Minibinder variants against ribosomal silencing factor RsfS

The target is ribosomal silencing factor RsfS from a marine metagenome.

Target sequence: MAIDPVSLNVKKLSSFTDYILIASGRSNRHIQSIGEKVIEDLKKNKIKPLGIEGQGSEGWLLIDLGDVVLHLMSADRRSFYDLEGLWDPNL

Starting binder sequence: QVPATATIDARRRIAHVVAREPGKPRQHYVGRIDVELRPGRSRLRVRDPDTGAVLAEGEVPDEVLARPRSVVDVTLVR

A model of the two together, with the target as the first chain:
């Protein structure tokens, strides 16, 4: 399952979404597998994502749900980009 | 040219770019910021750190570069 999930309320920071969720996978394959399970679960609940980015990328996958944007990242990518710092609602 | 909006931290050199092409789902990019300093308005580029390719570019005033977080207009590079 996904590692160290974080939810960031960005309603006052962002014009494009309300929440950014960030979590890690152990490998690119694990990240892709988590993403596949998320999409399958959404389909069972009749929710269709607006878009998916990074399916060809190493260590990063984004699933856009509109009001929620999910980032699945390797630990290295997560630390490198520090999106938790960029989107910190207390900054 | 495809207009986009970047949320940036110039000190950490991180950008999250959101673009809306008409007729397509909105697109997201995360990249590293490269700044070419110029008098008055500096040139900002968002690059893919793996390939070095420029994903988006724009111009920013000096006060934007000093802020811990800013929202700026950029253009996707195809």
């Amino acid at each position: 399952m996904a590692i160290d999930p974080v939810s960031l309320n960005v309603k006052k920071l962002s014009s494009f979404t309300d929440y950014i969720l960030i979590a890690s996978g152990r490998s690119n394959r694990h990240i892709q597998s988590i993403g596949e399970k998320v999409i399958e679960d959404l389909k069972k609940n009749k929710i269709k994502p607006l878009g998916i980015e990074g399916q060809g990328s190493e260590g990063w996958l984004l699933i856009d749900l509109g009001d929620v944007v999910l980032h699945l990242m390797s630990a290295d990518r997560r630390s490198f980009y520090d999106l938790e710092g960029l989107w910190d609602p207390n900054l | 040219q495809v207009p986009a909006t970047a949320t940036i931290d110039a000190r950490r050199r991180i950008a999250h770019v959101v673009a809306r092409e008409p007729g397509k789902p909105r697109q997201h990019y995360v990249g590293r910021i490269d700044v070419e300093l110029r008098p008055g308005r500096s040139r900002l580029r968002v690059r893919d750190p793996d390939t070095g390719a420029v994903l988006a570019e724009g111009e920013v005033p000096d006060e934007v570069l000093a802020r811990p977080r800013s929202v700026v207009d950029v253009t996707l590079v195809r």

All structures and binding effects here come from computation, not measurement.

The I14L, P68Q, R69I variant shows sharply reduced predicted binding. In the starting design, binder Ile14 packs against target Tyr81, and binder Pro68 grazes target Leu91. Binder Arg69 rests on target Leu13 and Leu91 and hydrogen bonds to the backbone of Leu86 and Asp88. Isoleucine cannot make those side-chain bonds, which may contribute, but the variant has no reliable pose and the edits cannot be separated.

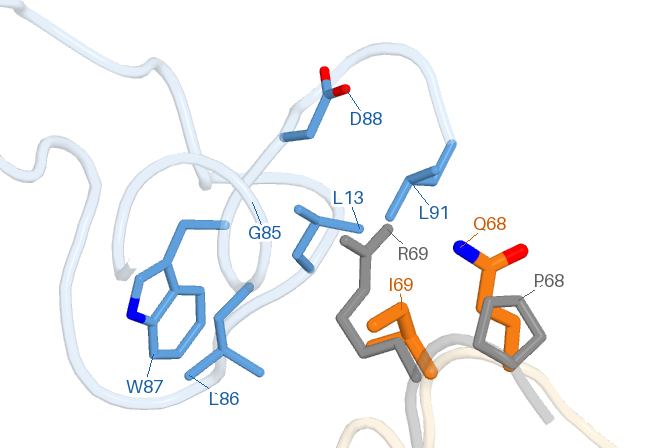
R69I and P68Q near target Leu13, Leu86, Asp88 and Leu91, with old side chains gray, new ones orange and target residues blue. Each close-up shows one of several predicted models, with close polar atoms joined by dashes; a bond that most other predictions lack is treated as absent in the text.

Predicted binding places I8V about level with the incumbent, still the starting design. Either side chain on the binder's first strand only brushes target Leu86, so losing a methyl group seems to cost little. Binder Arg12 picks up a contact with target Gly85, but the edit is not kept.

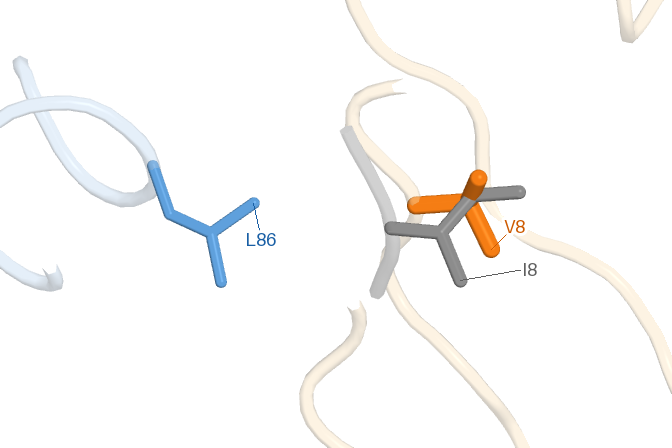
I8V beside target Leu86.

Carrying Q27E, the binder is predicted to bind far more weakly than the incumbent. Gln27, on its third strand, has only marginal contact with target Glu53, and the variant finds no dependable pose. Repulsion between the acids is conceivable, but so slight a contact does not explain the result.

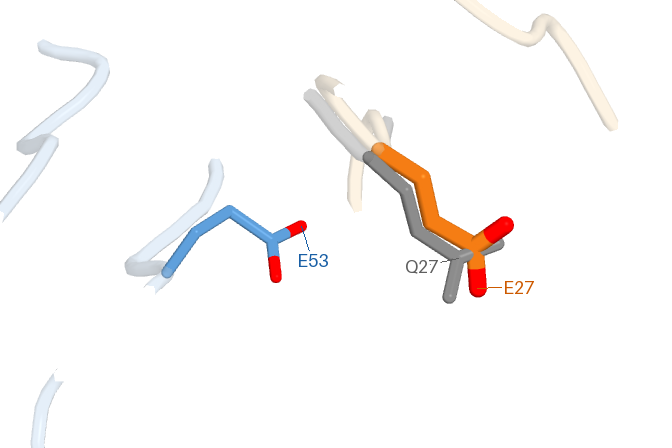
Q27E beside target Glu53.

Introduced into the binder, P68H leaves the modelled affinity about the same. Where proline skims target Leu91, histidine packs against it and hydrogen bonds to the backbone of target Gly85. Binder Arg12 also reaches Gly85, while binder Arg69 loses Leu91. The gains and loss may offset each other, and the incumbent stays.

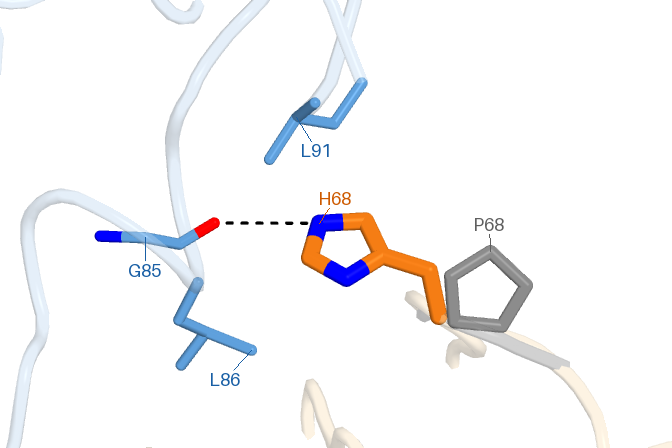
P68H with target Gly85, Leu86 and Leu91.

Together, D9E, V30T and R32A yield a much looser predicted binder, with no reliable pose. Binder Asp9 hardly meets target Leu86, but binder Val30 sits against target Trp60, Tyr81 and Leu83, and binder Arg32 lies on target Phe80. Threonine brings a hydroxyl to a hydrophobic patch and alanine removes a long packing surface; either could contribute.

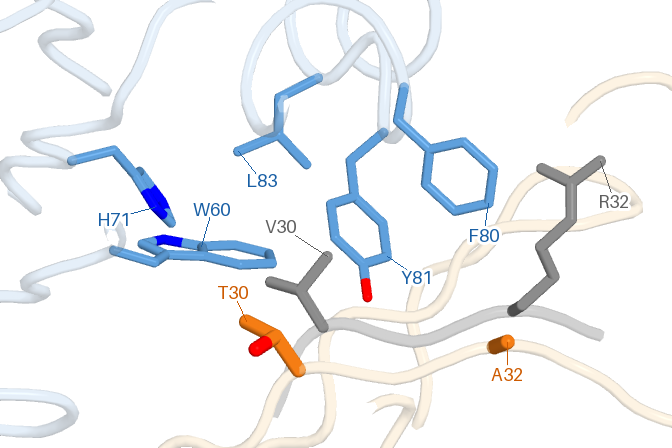
V30T and R32A with target Trp60, Phe80, Tyr81 and Leu83.

Against the incumbent, V18A likely ties on predicted binding. Alanine on the binder's second strand still packs against target Phe16, suggesting that this contact needs little bulk. Binder Arg26 gains a backbone hydrogen bond with target Leu50, and binder His16 loses its bond to target Trp87. The edit is not kept.

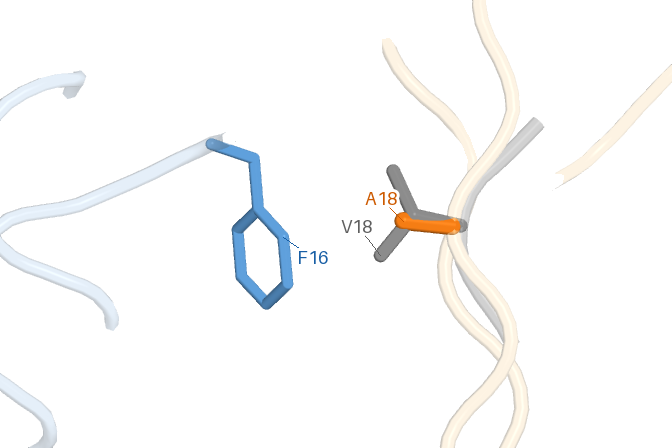
V18A beside target Phe16.

The I8S variant shows greatly reduced predicted binding and no trustworthy pose. Binder Ile8 is barely in reach of target Leu86, so the contacts offer little explanation. Since valine is tolerated and serine is not, a branched hydrophobic side chain here may support the binder's own fold.

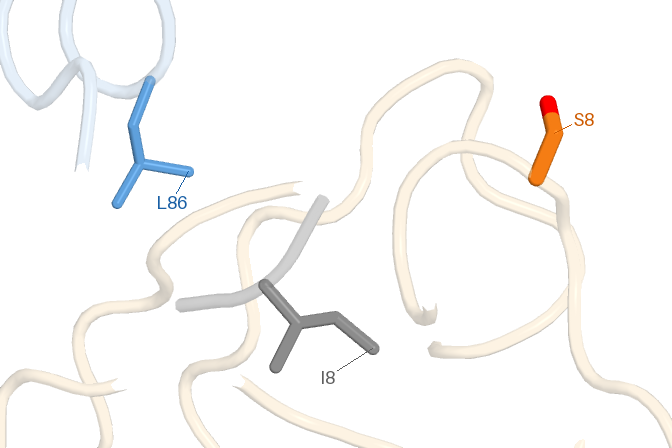
I8S near target Leu86, with the variant laid onto the earlier design's pose.

Predicted binding puts the combination of I14R, R26E and G31A below the incumbent. Binder Arg26 normally forms a salt bridge with target Asp64, packs against Phe16 and hydrogen bonds to the backbone of Phe16 and Gly66. Binder Ile14 packs against target Tyr81, which binder Gly31 grazes. The variant adopts a different pose in which none of the new residues holds a steady contact. Reversing the charge beside Asp64 and charging a hydrophobic contact are both plausible causes.

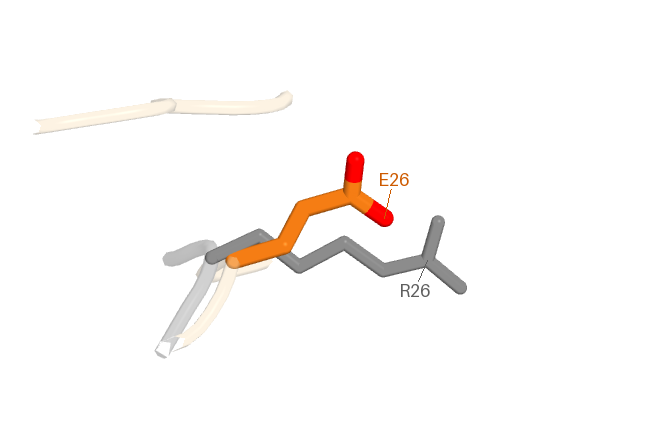
R26E, with the old binder laid onto the new pose and no target residue close enough to draw.

With D9N, Q27E and P68Q, the binder is badly impaired in predicted binding and lacks a credible pose. The original residues only brush target Leu86, Glu53 and Leu91, respectively. Q27E alone does similar damage in this background, so the result says little about the other edits.

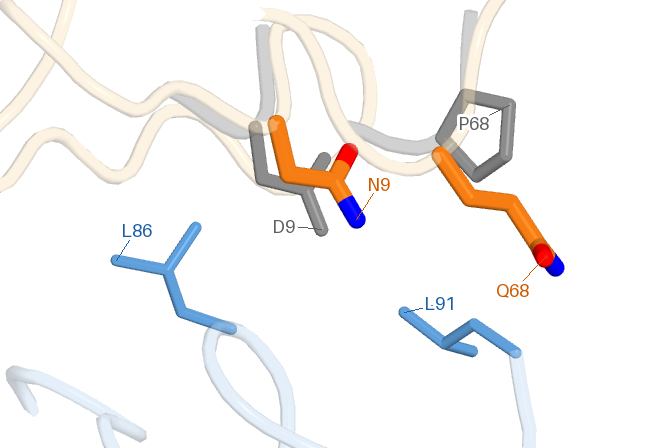
P68Q and D9N near target Leu86 and Leu91.

Introduced together, H16Y, V18I and A53E improve the modelled affinity. Binder His16 packs against target Phe16 and Trp87 and hydrogen bonds to Trp87. Tyrosine keeps the packing, extends it to target His71 and Leu83, and bonds to His71 instead, so its longer reach may fill this site better. Binder Ile18 stays on target Phe16, binder position 53 makes no steady contact, and binder His28 gains packing against target Glu53 and Val69. This variant becomes the incumbent, with all its edits carried forward.

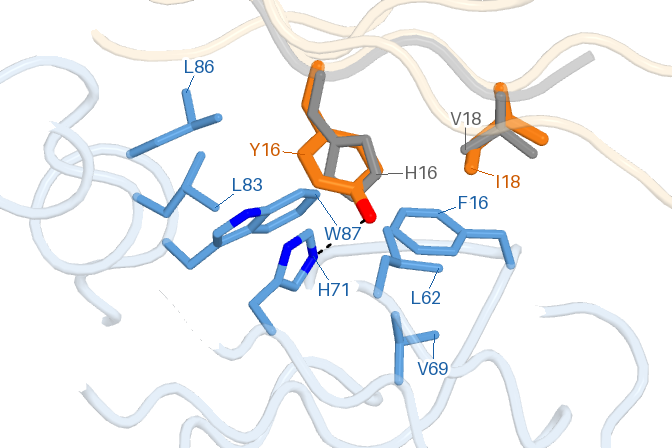
H16Y and V18I with target Phe16, His71, Leu83 and Trp87.

Applied to this binder, D9R, Y16F, I18L and R32L yield far weaker predicted binding and no settled pose. Phenylalanine lacks the hydroxyl that can bond to target His71. The other edits change side chains that brush target Leu86 or pack against target Phe16 and Phe80, so the hydroxyl cannot be singled out.

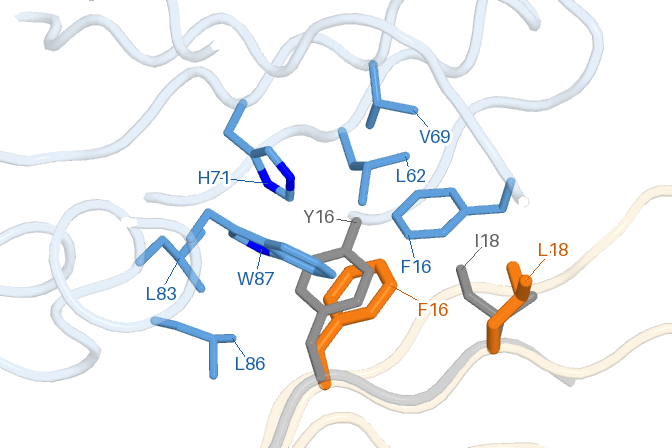
Y16F and I18L with target Phe16, His71, Leu83 and Trp87.

Against the incumbent, the Y16R, V30L, D50N variant likely loses heavily on predicted binding. Arginine puts a charge into the largely hydrophobic site of binder Tyr16, leucine enlarges the residue facing target Trp60, Tyr81 and Leu83, and asparagine removes the charge behind binder Asp50's salt bridge with target Arg77. With no reliable pose, their shares are unknown.

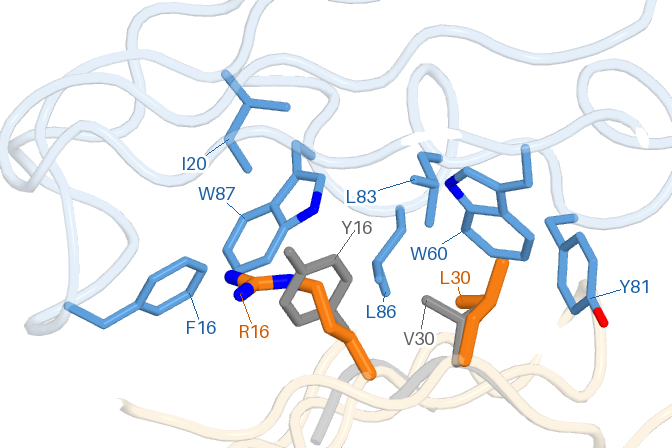
Y16R and V30L near target Phe16, Trp60, Tyr81, Leu83 and Trp87, with the variant laid onto the earlier design's pose.

The Y16H variant shows much lower predicted binding. Histidine keeps target Phe16 and Trp87 and restores the hydrogen bond to Trp87, but gives up His71 and Leu83. Binder Ile14 gains target Leu86, while binder His28 loses its packing against target Glu53. This single reversion shows that tyrosine matters in this background, probably through its extra reach.

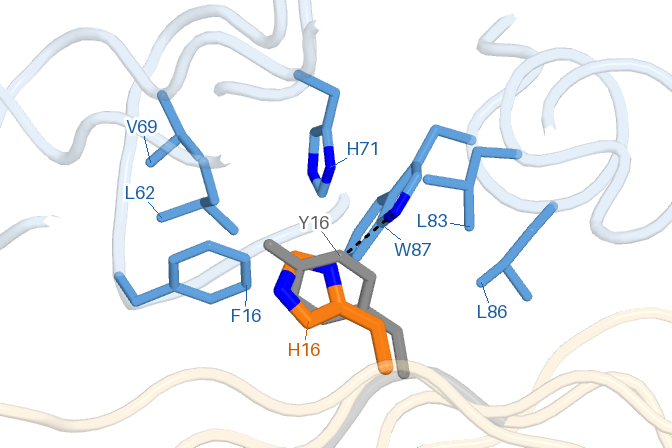
Y16H with target Phe16, His71, Leu83 and Trp87.

Predicted binding places D9E, R20K and V30M, as a set, far below the incumbent. Binder Glu9 now packs against target Leu86, and binder Lys20 loses arginine's faint contact with target Phe16. Binder Met30 keeps valine's partners and adds target Met73. The added contacts do not explain the loss, though flexible methionine may fit the patch less well.

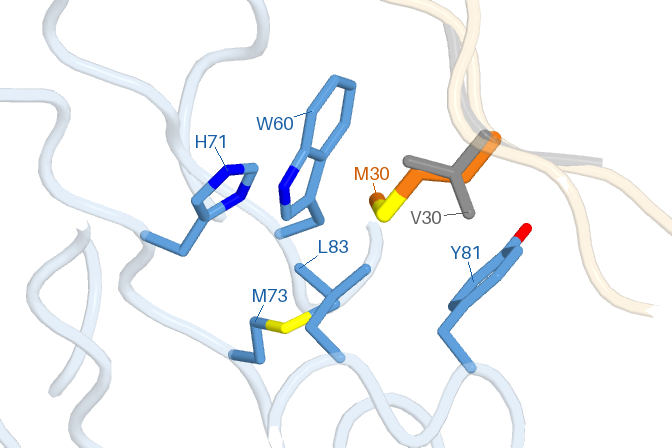
V30M with target Trp60, Met73, Tyr81 and Leu83.

Carrying Y16H, V30L, L37R and E53A, the binder improves on the incumbent in predicted binding. Binder His16 packs only against target Phe16 and Trp87, with no hydrogen bond. Binder Leu30 keeps target Trp60, Tyr81 and Leu83, and binder Ile14 gains target Phe80. The binder's loop positions 37 and 53 have no steady target contact before or after. Since Y16H alone is harmful, the other edits evidently compensate. Leucine may fill space near Leu83 that tyrosine vacates, but no variant isolates it. This becomes the incumbent.

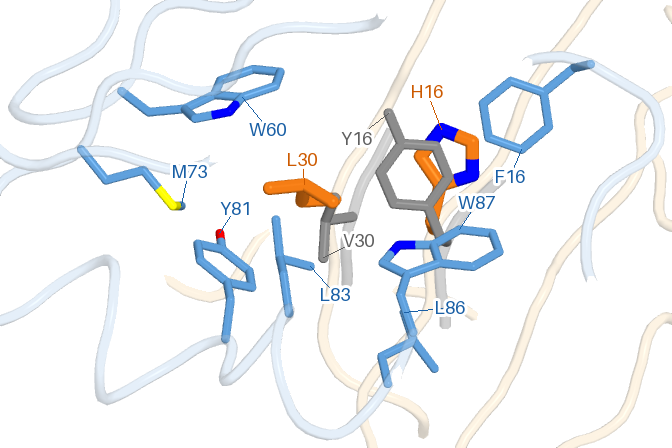
Y16H and V30L with target Phe16, Trp60, Tyr81, Leu83 and Trp87.

Introduced into the binder, P25L, R26Y and R69Y severely compromise the modelled affinity. Binder Leu25 packs against target Leu50, which proline only grazes. Binder Tyr26 packs against target Thr17, Leu62, Asp64 and Val69, but a backbone hydrogen bond replaces the Asp64 salt bridge. Binder Tyr69 bonds to target Asp82 and lies on Gly85, Leu86 and Leu91, giving up arginine's bonds to the target backbone.

The pose also shifts. Binder Thr5 meets target Ser14, Phe16 and Trp87, while binder Arg12 loses its salt bridge with target Asp82 and binder Ile14 leaves target Phe80 and Tyr81. The new packing apparently cannot replace those anchors.

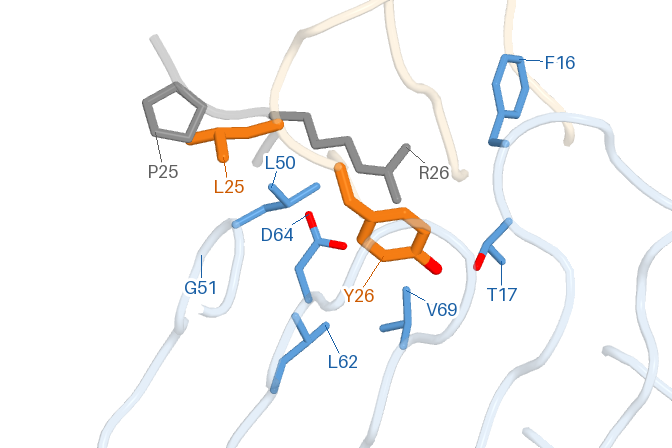
R26Y and P25L with target Phe16, Thr17, Leu50, Leu62, Asp64 and Val69.

Q27E, applied to this binder, yields a tighter predicted binder and is kept. Like glutamine, the glutamate only skims target Glu53. The change is next door, where binder Arg26 gains packing and a backbone hydrogen bond with target Leu50 and loses its bond to target Gly66. The effect may therefore be indirect. The same edit is very damaging in the starting design, and the contacts do not explain that reversal.

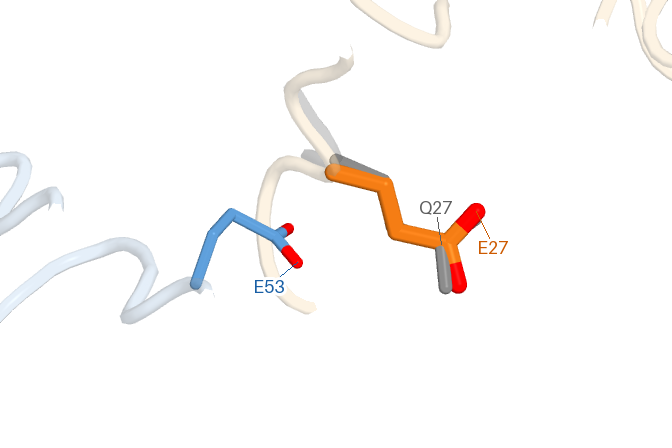
Q27E next to target Glu53.

This last variant is the best overall. It differs from the start by V18I, Q27E, V30L and L37R, has a confidently modelled interface, and is predicted to bind far better.

Final binder sequence: QVPATATIDARRRIAHVIAREPGKPREHYLGRIDVERRPGRSRLRVRDPDTGAVLAEGEVPDEVLARPRSVVDVTLVR

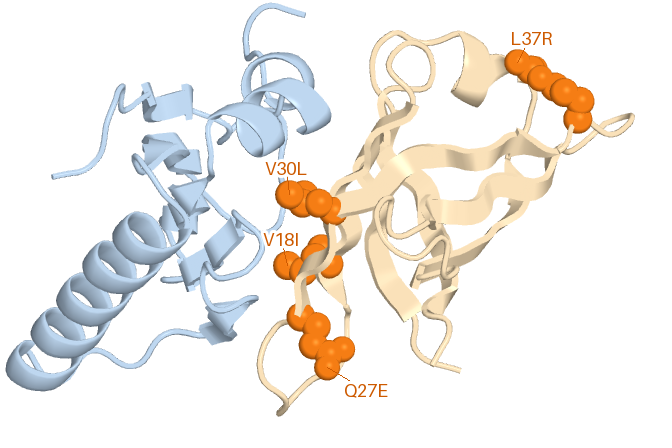
The final complex, with the target pale blue, the binder pale orange and side chains that differ from the start as orange spheres.

The predictions favor a binder whose strands cover the target's hydrophobic face. Binder Leu30 meets target Trp60, His71, Tyr81 and Leu83, and binder Ile14 meets Tyr81. Position 16 does best with a polar aromatic ring against target Phe16 and Trp87: tyrosine in the Val30 background, while histidine serves in the Leu30 designs. Position 18 accepts nonpolar side chains from alanine to isoleucine against target Phe16. Binder Thr7 covers target Leu86 and Trp87, and binder Pro49 and Arg32 cover target Phe80.

The favored designs also keep their polar anchors. Binder Arg12, Arg26 and Asp50 pair with target Asp82, Asp64 and Arg77, respectively. Binder His28 hydrogen bonds to target Asp64 and, through its backbone, to target Glu53, while binder Arg69 holds the backbone of target Leu86 and Asp88.

The predictions argue against serine at binder position 8 and, less firmly because the edits come in groups, against replacing the anchors or putting charged residues at 14 and 16 or threonine or methionine at 30. Extra contacts alone do not ensure better predicted binding, and the preferred side chains at 16 and 27 depend on the rest of the binder.